Researcher: Which surface of the target does the binder cover?

Modeller: A helical face of the exodeoxyribonuclease 7 small subunit from an unclassified Planctomycetota bacterium. It is largely hydrophobic, with charged residues toward one end. Everything said here about structures and binding comes from computation, not measurement.

Researcher: The target sequence is: MADNNISSLSFEQAIKKLTDIVGKIENGQISLEQSLAQYEQGMELIKHCRAILQKAEKKIEEISKEKEK

The starting binder, a nanobody, is: QVQLVESGGGLVQAGDSLRLSCAASGRTFYNDATGWFRQALGKEREFVAVILLSDGSTYYTDSVKGRFTISRDNAKNTVYLQMNSLKPEDTAVYYCARARLYIPLFVGNEDFWDYWGQGTQVTVSS

In silico complex, binder last:
């Protein structure tokens, strides 16, 4: 499904999808099966967001080292 | 990388209090949350409490609400769990954990958490 392309999402796109998922699950607008699938997708989006944040920190550290020379 | 070290566990009597500490080394991001989990013998590890390090927002599992208080000292990079009115069913290994992104719906899922301590034993005798 489109979910297998989570790795290409920007941080903002992933957060927006996460917000939508949380809303769907908390409001009870979908079936149990759909809620479980949405929850699993949410966890994949969270992992993606955290990878983006970790990569950004490494980039900032690299820039700081270059400026110190 | 973040390293987390729990301390403050021990053997106490029912009704006693203990304060656990979770000392962190490494970088803390403004979106970081610290949580406590516990694992009793033969059971799955369960969520206890979480604090968002930036603003101090907290959330507790129902079984500890009113008895446990999570707090933070950002200057020391340490989070505390004050455990009052301890019961034998609170006996467990207590773990602290750190997450880079705080989303309350997911805090009960162990995979939500990026870093874990090695745990401290709390034993409450009747």

How do they meet?

Modeller: Mostly through the binder's CDR3 loop, numbering sequentially along each chain rather than by an antibody scheme. Its Leu101, Ile103, Leu105, Phe106 and Phe112 cover the hydrophobic patch, while its Asp111 and Asp114 engage the target's Arg50. Each variant changes the binder and is compared with the parent, the best design so far.

Researcher: Does tyrosine in place of Arg27 improve the fit?

Modeller: No, predicted binding worsens. This CDR1 arginine only grazes the target's Glu61, and the variant has no reliable pose. Losing a positive charge near an acidic residue may matter, but so faint a contact explains little.

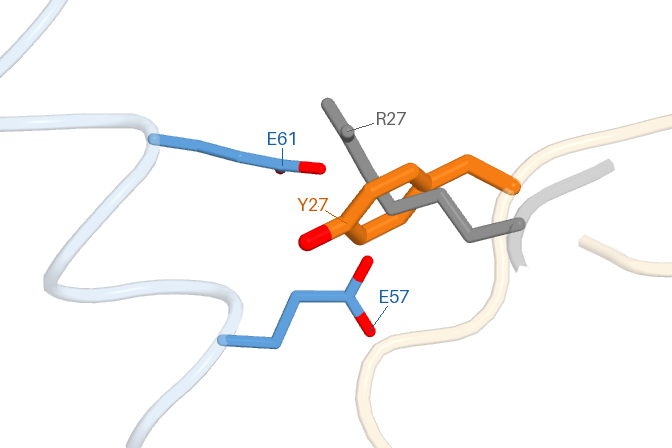
Tyrosine in place of Arg27, overlaid on the parent's pose near the target's Glu57 and Glu61, with the old side chain gray, the new orange and target residues blue. In every panel, a dashed line is a polar contact in that particular model; the text goes by what most predictions agree on, which may be fewer bonds.

Researcher: Are serine in place of Ala99, glutamine in place of Arg100 and phenylalanine in place of Tyr115 likely to hurt?

Modeller: Yes, they likely hurt, and the placement becomes uncertain. Of these CDR3 residues, only Arg100 reaches the target, brushing Leu53 and Glu57, so the contacts offer no clear cause.

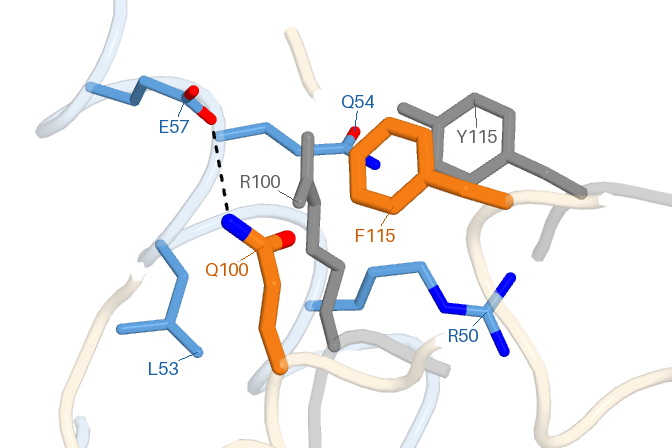
Glutamine in place of Arg100 and phenylalanine in place of Tyr115, near the target's Leu53, Gln54 and Glu57.

Researcher: Assume serine in place of Arg100, valine in place of Asn109 and tyrosine in place of Asp114. Does binding drop?

Modeller: Yes, it is predicted to drop, with no dependable pose. The parent's Asn109 hydrogen-bonds to the target's Tyr39, and its Asp114 forms a salt bridge with Arg50. The replacements cannot reproduce those bonds, though no one change can be blamed.

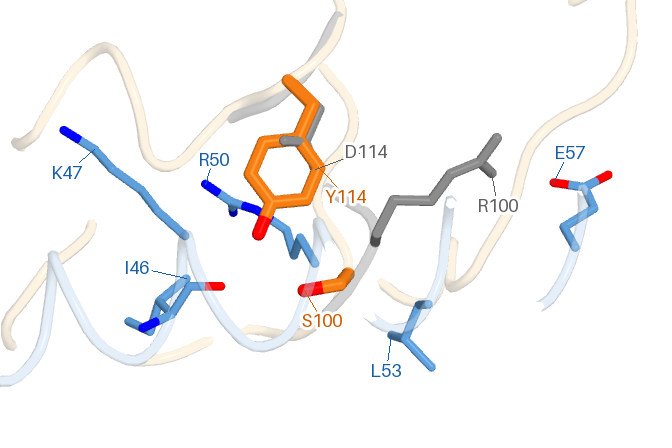
Tyrosine in place of Asp114 and serine in place of Arg100, overlaid on the parent's pose near the target's Arg50 and Glu57.

Researcher: Will the variant with tyrosine in place of Leu105 bind worse?

Modeller: Yes, worse in the prediction. Leucine rests against the target's Val22 and Ile25, whereas tyrosine yields no trustworthy pose. That aliphatic patch may prefer a compact partner to a large ring with a polar tip.

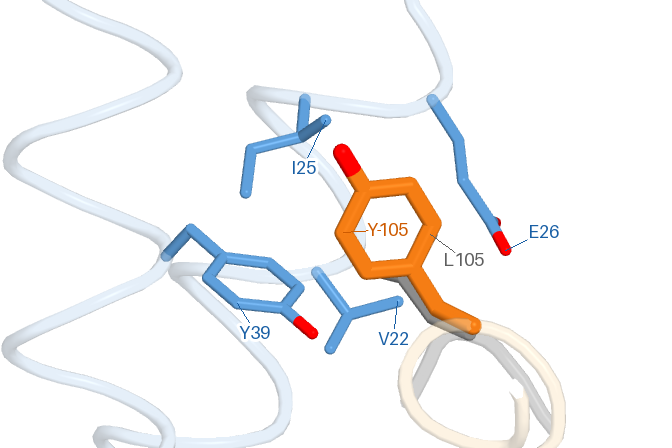
Tyrosine in place of Leu105, beside the target's Val22 and Ile25.

Researcher: Do lysine in place of Arg100, phenylalanine in place of Ile103 and asparagine in place of Asp111 improve complementarity?

Modeller: No, modelled binding worsens. Lys100 gains a salt bridge to the target's Glu57, and Asn111 keeps the backbone hydrogen bond to Arg50. Phe103 stays on the target's Leu18 but trades Ile46 for Ile15. That shift, or the lost negative charge, might outweigh the new bridge.

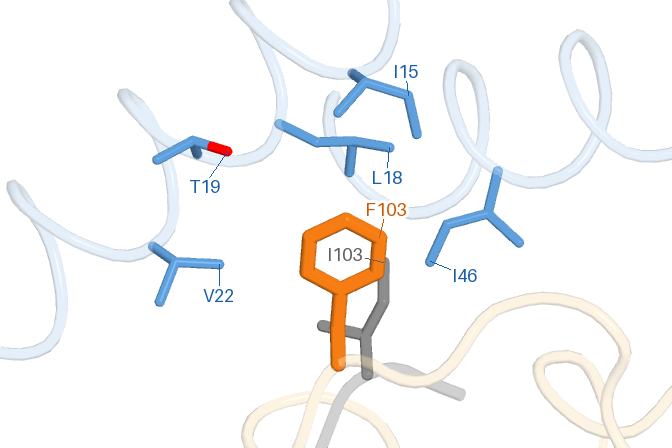
Phenylalanine in place of Ile103, among the target's Ile15, Leu18 and Ile46.

Researcher: Would serine in place of Asp55, histidine in place of Arg100 and phenylalanine in place of Gly108 harm the interaction?

Modeller: No, they should help, according to the prediction, and this becomes the parent. Position 55, in CDR2, and position 108 make no lasting target contact before or after, and His100 skims the target's Leu53 and Glu57 as arginine does. The binder's Tyr115 gains a hydrogen bond to the target's Gln54, so the benefit may be indirect.

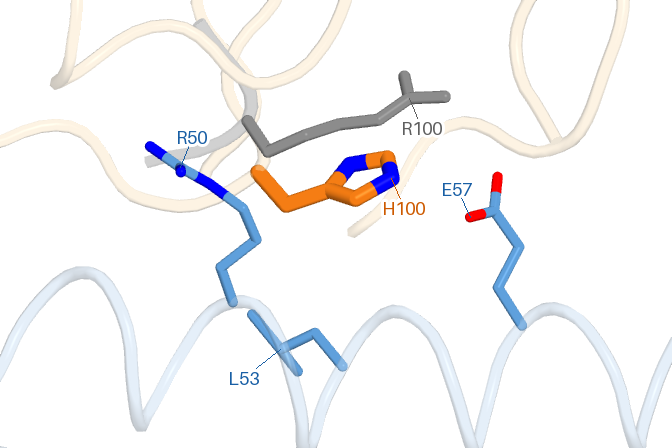
Histidine in place of Arg100, near the target's Arg50, Leu53 and Glu57.

Researcher: With arginine in place of Asp111, is binding expected to fall?

Modeller: Yes, it is expected to fall. Arginine forms a salt bridge with the target's Glu40 and lies against Met43, but the backbone hydrogen bond to Arg50 disappears. An acidic residue probably suits the neighbourhood of that positive charge better.

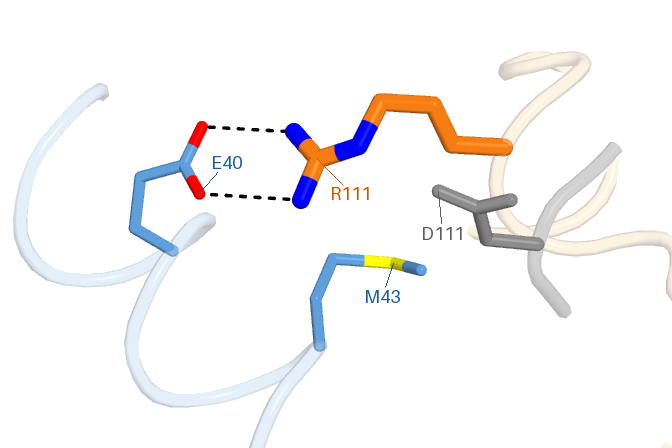
Arginine in place of Asp111, with the target's Glu40 and Met43.

Researcher: Is binding worse with tyrosine in place of Leu101, glutamate in place of Asp114 and arginine in place of Tyr115?

Modeller: Yes, the prediction is far worse. Glu114 preserves the salt bridge to the target's Arg50, and Tyr101 keeps Ile15 while exchanging Cys49 for Phe11. Arg115 loses the tyrosine's hydrogen bonds to the target's Gln54 and Glu57, a plausible cost that these combined changes cannot isolate.

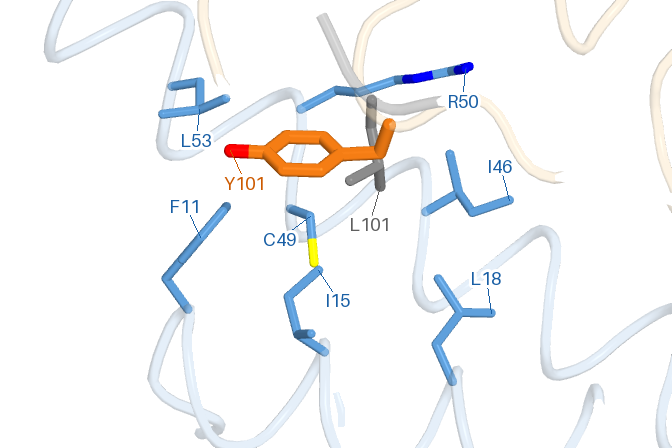
Tyrosine in place of Leu101, near the target's Phe11, Ile15 and Cys49.

Researcher: Does isoleucine in place of Leu105 give a better fit?

Modeller: No, predicted binding is about unchanged, so the parent keeps leucine. Isoleucine covers the target's Val22 and Ile25 too, and adds Glu26. Either medium-sized aliphatic side chain seems to serve.

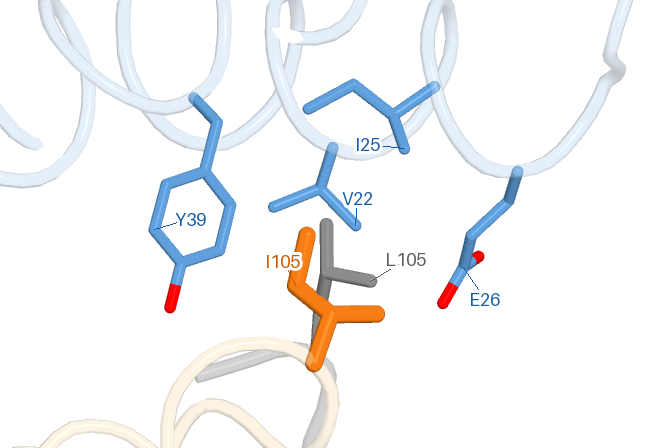
Isoleucine in place of Leu105, beside the target's Val22, Ile25 and Glu26.

Researcher: Are valine in place of Ile103, phenylalanine in place of Asn109 and tyrosine in place of Trp113 likely to hurt?

Modeller: Yes, they likely do. The shorter Val103 keeps the target's Ile46 but misses Leu18. Phe109 touches the target's Tyr39 without asparagine's hydrogen bond, and Tyr113 loses a marginal contact with Arg50. The binder's Tyr115 also lets go of Gln54, so several losses may add up.

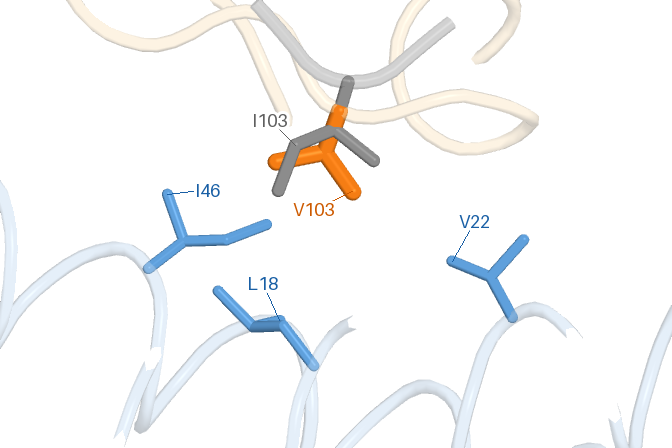
Valine in place of Ile103, near the target's Leu18 and Ile46.

Researcher: Suppose we have serine in place of Asp114. Does binding drop?

Modeller: No, it is predicted to rise, making this the parent. The salt bridge to the target's Arg50 becomes a hydrogen bond. Elsewhere the binder's His100 gains a hydrogen bond to the target's Glu57, and its Arg27 one to Ser64, while some hydrophobic contacts lapse, including Ile103 with the target's Ile46. A small neutral partner for Arg50 may let the binder settle differently.

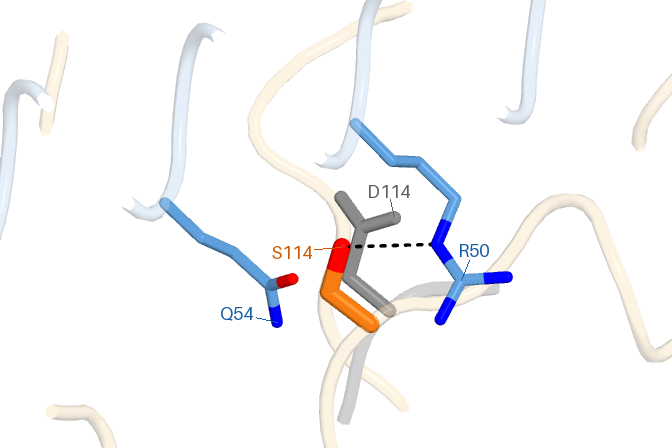
Serine in place of Asp114, with the target's Arg50 and Gln54.

Researcher: Will tyrosine in place of Leu105, tyrosine in place of Asp111 and methionine in place of Phe112 weaken binding?

Modeller: Yes, greatly, in the prediction. Tyr105 keeps the target's Val22 and Ile25 and hydrogen-bonds to Glu26, while Met112 still meets Ile46. But Tyr111 forfeits the aspartate's salt bridge to the target's Lys47 in this parent, and its backbone bond to Arg50. That may contribute, although Tyr105 is also unfavorable alone in the starting design.

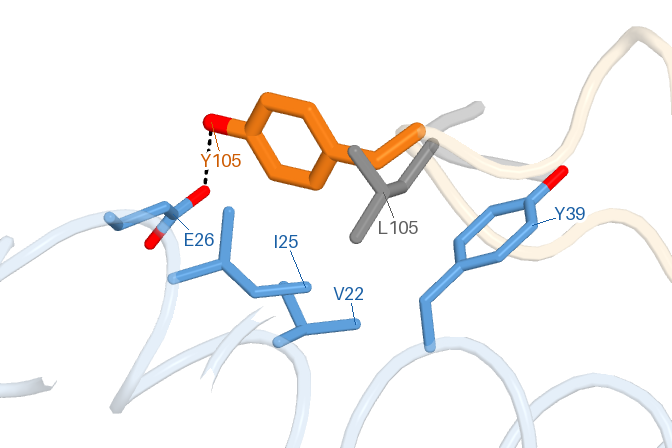
Tyrosine in place of Leu105, with the target's Val22, Ile25 and Glu26.

Researcher: Do tryptophan in place of Phe106, tyrosine in place of Asn109 and tryptophan in place of Phe112 improve complementarity?

Modeller: No, computed binding worsens sharply, and no convincing pose emerges. The parent's Phe106 nestles among the target's Leu18, Tyr39, Gly42, Met43 and Ile46, with Asn109 on Met43 and Phe112 on Ile46. Enlarging all three may overcrowd this area.

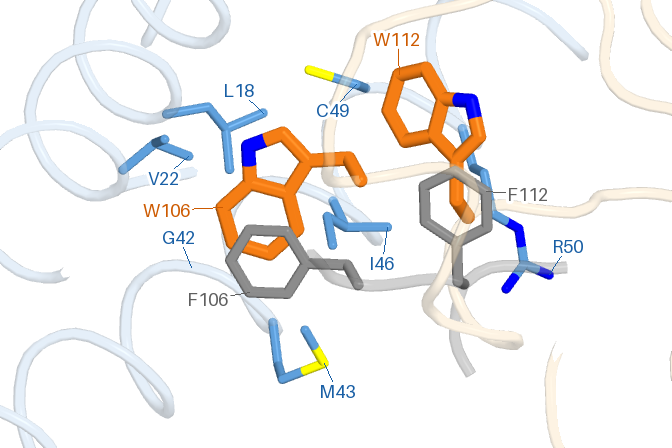
Tryptophan in place of both Phe106 and Phe112, near the target's Leu18, Gly42, Met43 and Ile46.

Researcher: Would methionine in place of Asn109, valine in place of Phe112 and phenylalanine in place of Ser114 hurt?

Modeller: Yes, they likely hurt badly, leaving the pose unresolved. Methionine could suit the target's Met43, which Asn109 touches, but valine offers Ile46 less surface, and phenylalanine lacks serine's hydroxyl for Arg50. Their separate effects are unknown.

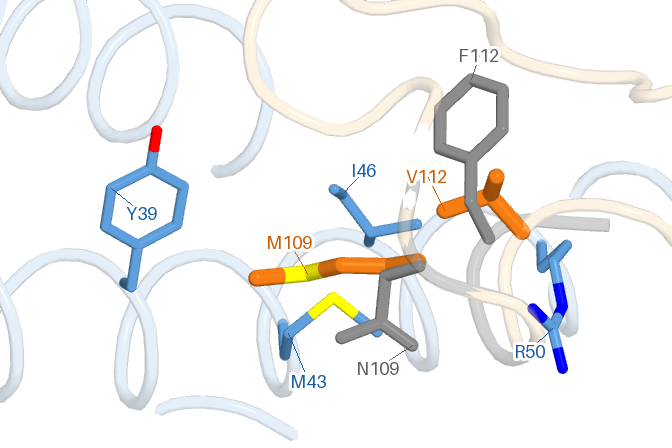
Valine in place of Phe112 and methionine in place of Asn109, near the target's Met43 and Ile46.

Researcher: Assume glutamate in place of Leu101, alanine in place of Asn109 and aspartate in place of Trp113. Does binding fall?

Modeller: Yes, it is predicted to fall steeply, with no reliable placement. The parent's Leu101 lightly touches the target's Phe11, Ile15, Cys49 and Leu53, probably poor surroundings for a charge. Alanine offers the target's Met43 less to touch, and removing Trp113, which only grazes Arg50, might disturb the loop itself.

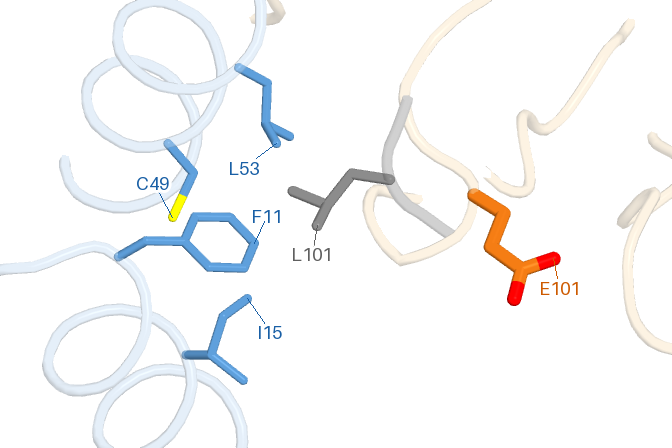
Glutamate in place of Leu101, overlaid on the parent's pose near the target's Phe11, Ile15, Cys49 and Leu53.

Researcher: Is binding worse with histidine in place of Leu101, arginine in place of Leu105 and tyrosine in place of Phe112?

Modeller: Yes, much worse as modelled, and the pose is uncertain. Each change adds polarity where the parent faces nonpolar target residues, including Ile15, Val22, Ile25 and Ile46. Burying polar groups without partners is a likely cost.

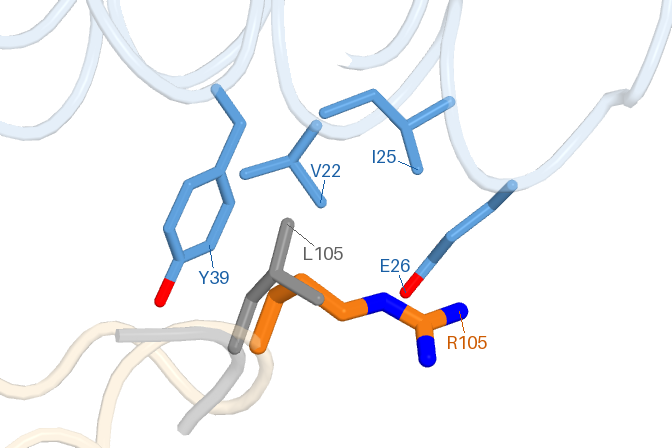
Arginine in place of Leu105, near the target's Val22, Ile25 and Glu26.

Researcher: Do leucine in place of Phe29, tyrosine in place of Phe106 and threonine in place of Ser114 improve the fit?

Modeller: Yes, predicted binding improves, and this becomes the parent. Tyr106 keeps all the phenylalanine's contacts and adds a hydrogen bond to the backbone of the target's Tyr39. In CDR1, Leu29 keeps the target's Glu57 and trades Ile60 for Leu53, while its neighbour Tyr30 gains Phe11 and Leu53. Thr114 rests against the target's Arg50 and Gln54 instead of hydrogen-bonding. The three changes share the credit.

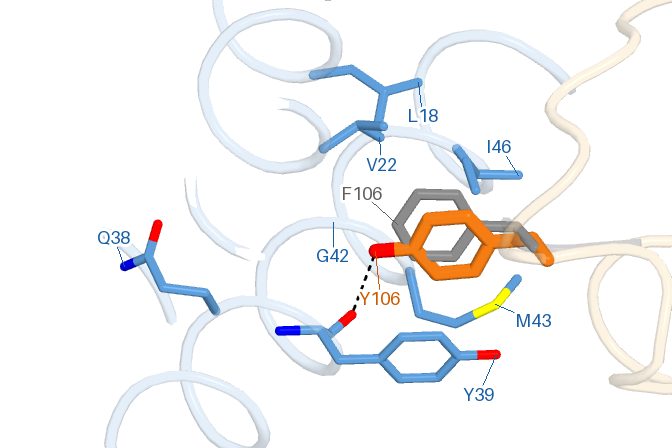
Tyrosine in place of Phe106, among the target's Leu18, Tyr39, Gly42, Met43 and Ile46.

Researcher: Is aspartate in place of Tyr106 likely to hurt?

Modeller: Yes, it likely hurts severely, and no credible pose remains. The ring spans the target's Leu18, Tyr39, Gly42, Met43 and Ile46. A short, charged side chain would probably leave that hydrophobic hollow unfilled and be costly to bury.

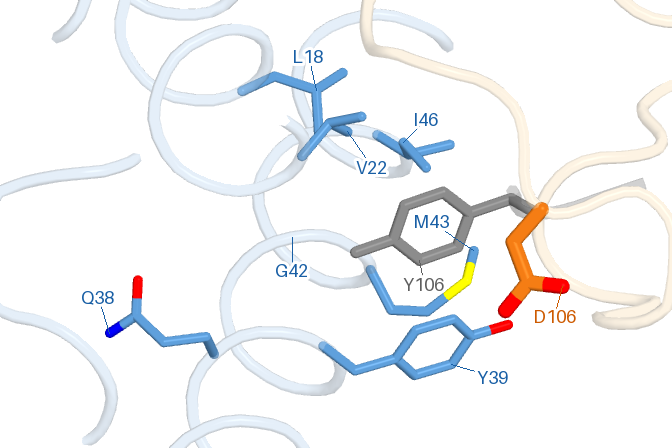
Aspartate in place of Tyr106, overlaid on the parent's pose near the target's Leu18, Tyr39, Gly42 and Ile46.

Researcher: Which design comes out best?

Modeller: The one carrying Leu29, Ser55, His100, Tyr106, Phe108 and Thr114. It is predicted to bind far better than the start, with a confidently modelled interface.

Its sequence is: QVQLVESGGGLVQAGDSLRLSCAASGRTLYNDATGWFRQALGKEREFVAVILLSSGSTYYTDSVKGRFTISRDNAKNTVYLQMNSLKPEDTAVYYCARAHLYIPLYVFNEDFWTYWGQGTQVTVSS

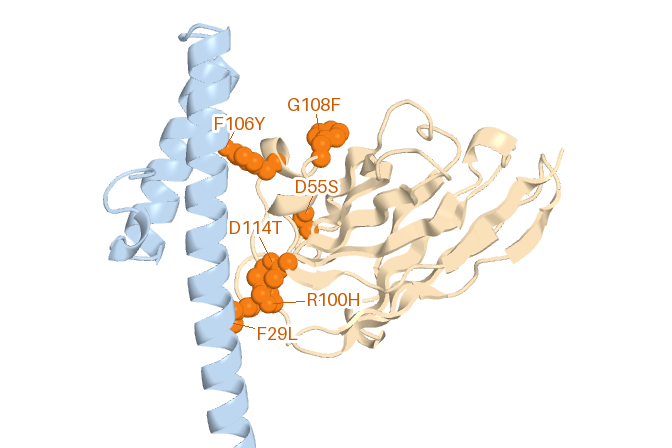
The whole final complex, target pale blue and binder pale orange, with side chains that differ from the start as orange spheres.

Researcher: What does this target want from a binder?

Modeller: The predictions favor phenylalanine or tyrosine at binder position 106, over the target's Gly42 and its neighbours, and leucine or isoleucine at 105, against Val22 and Ile25. The best design also keeps Leu101, Ile103 and Phe112 on the target's Leu18 and Ile46, though these are only varied alongside other changes.

At the polar edge, they favor aspartate at binder position 111 and a small hydroxyl-bearing residue at 114, both by the target's Arg50. The binder's Asn109 hydrogen-bonds to the target's Tyr39, and its His100 and Tyr115 to Glu57.

They disfavor charges on the hydrophobic patch, tyrosine at binder position 105, arginine at 111, losing Arg27 to tyrosine, and enlarging several central residues together. A new salt bridge is no guarantee of better predicted binding, particularly when existing contacts are lost.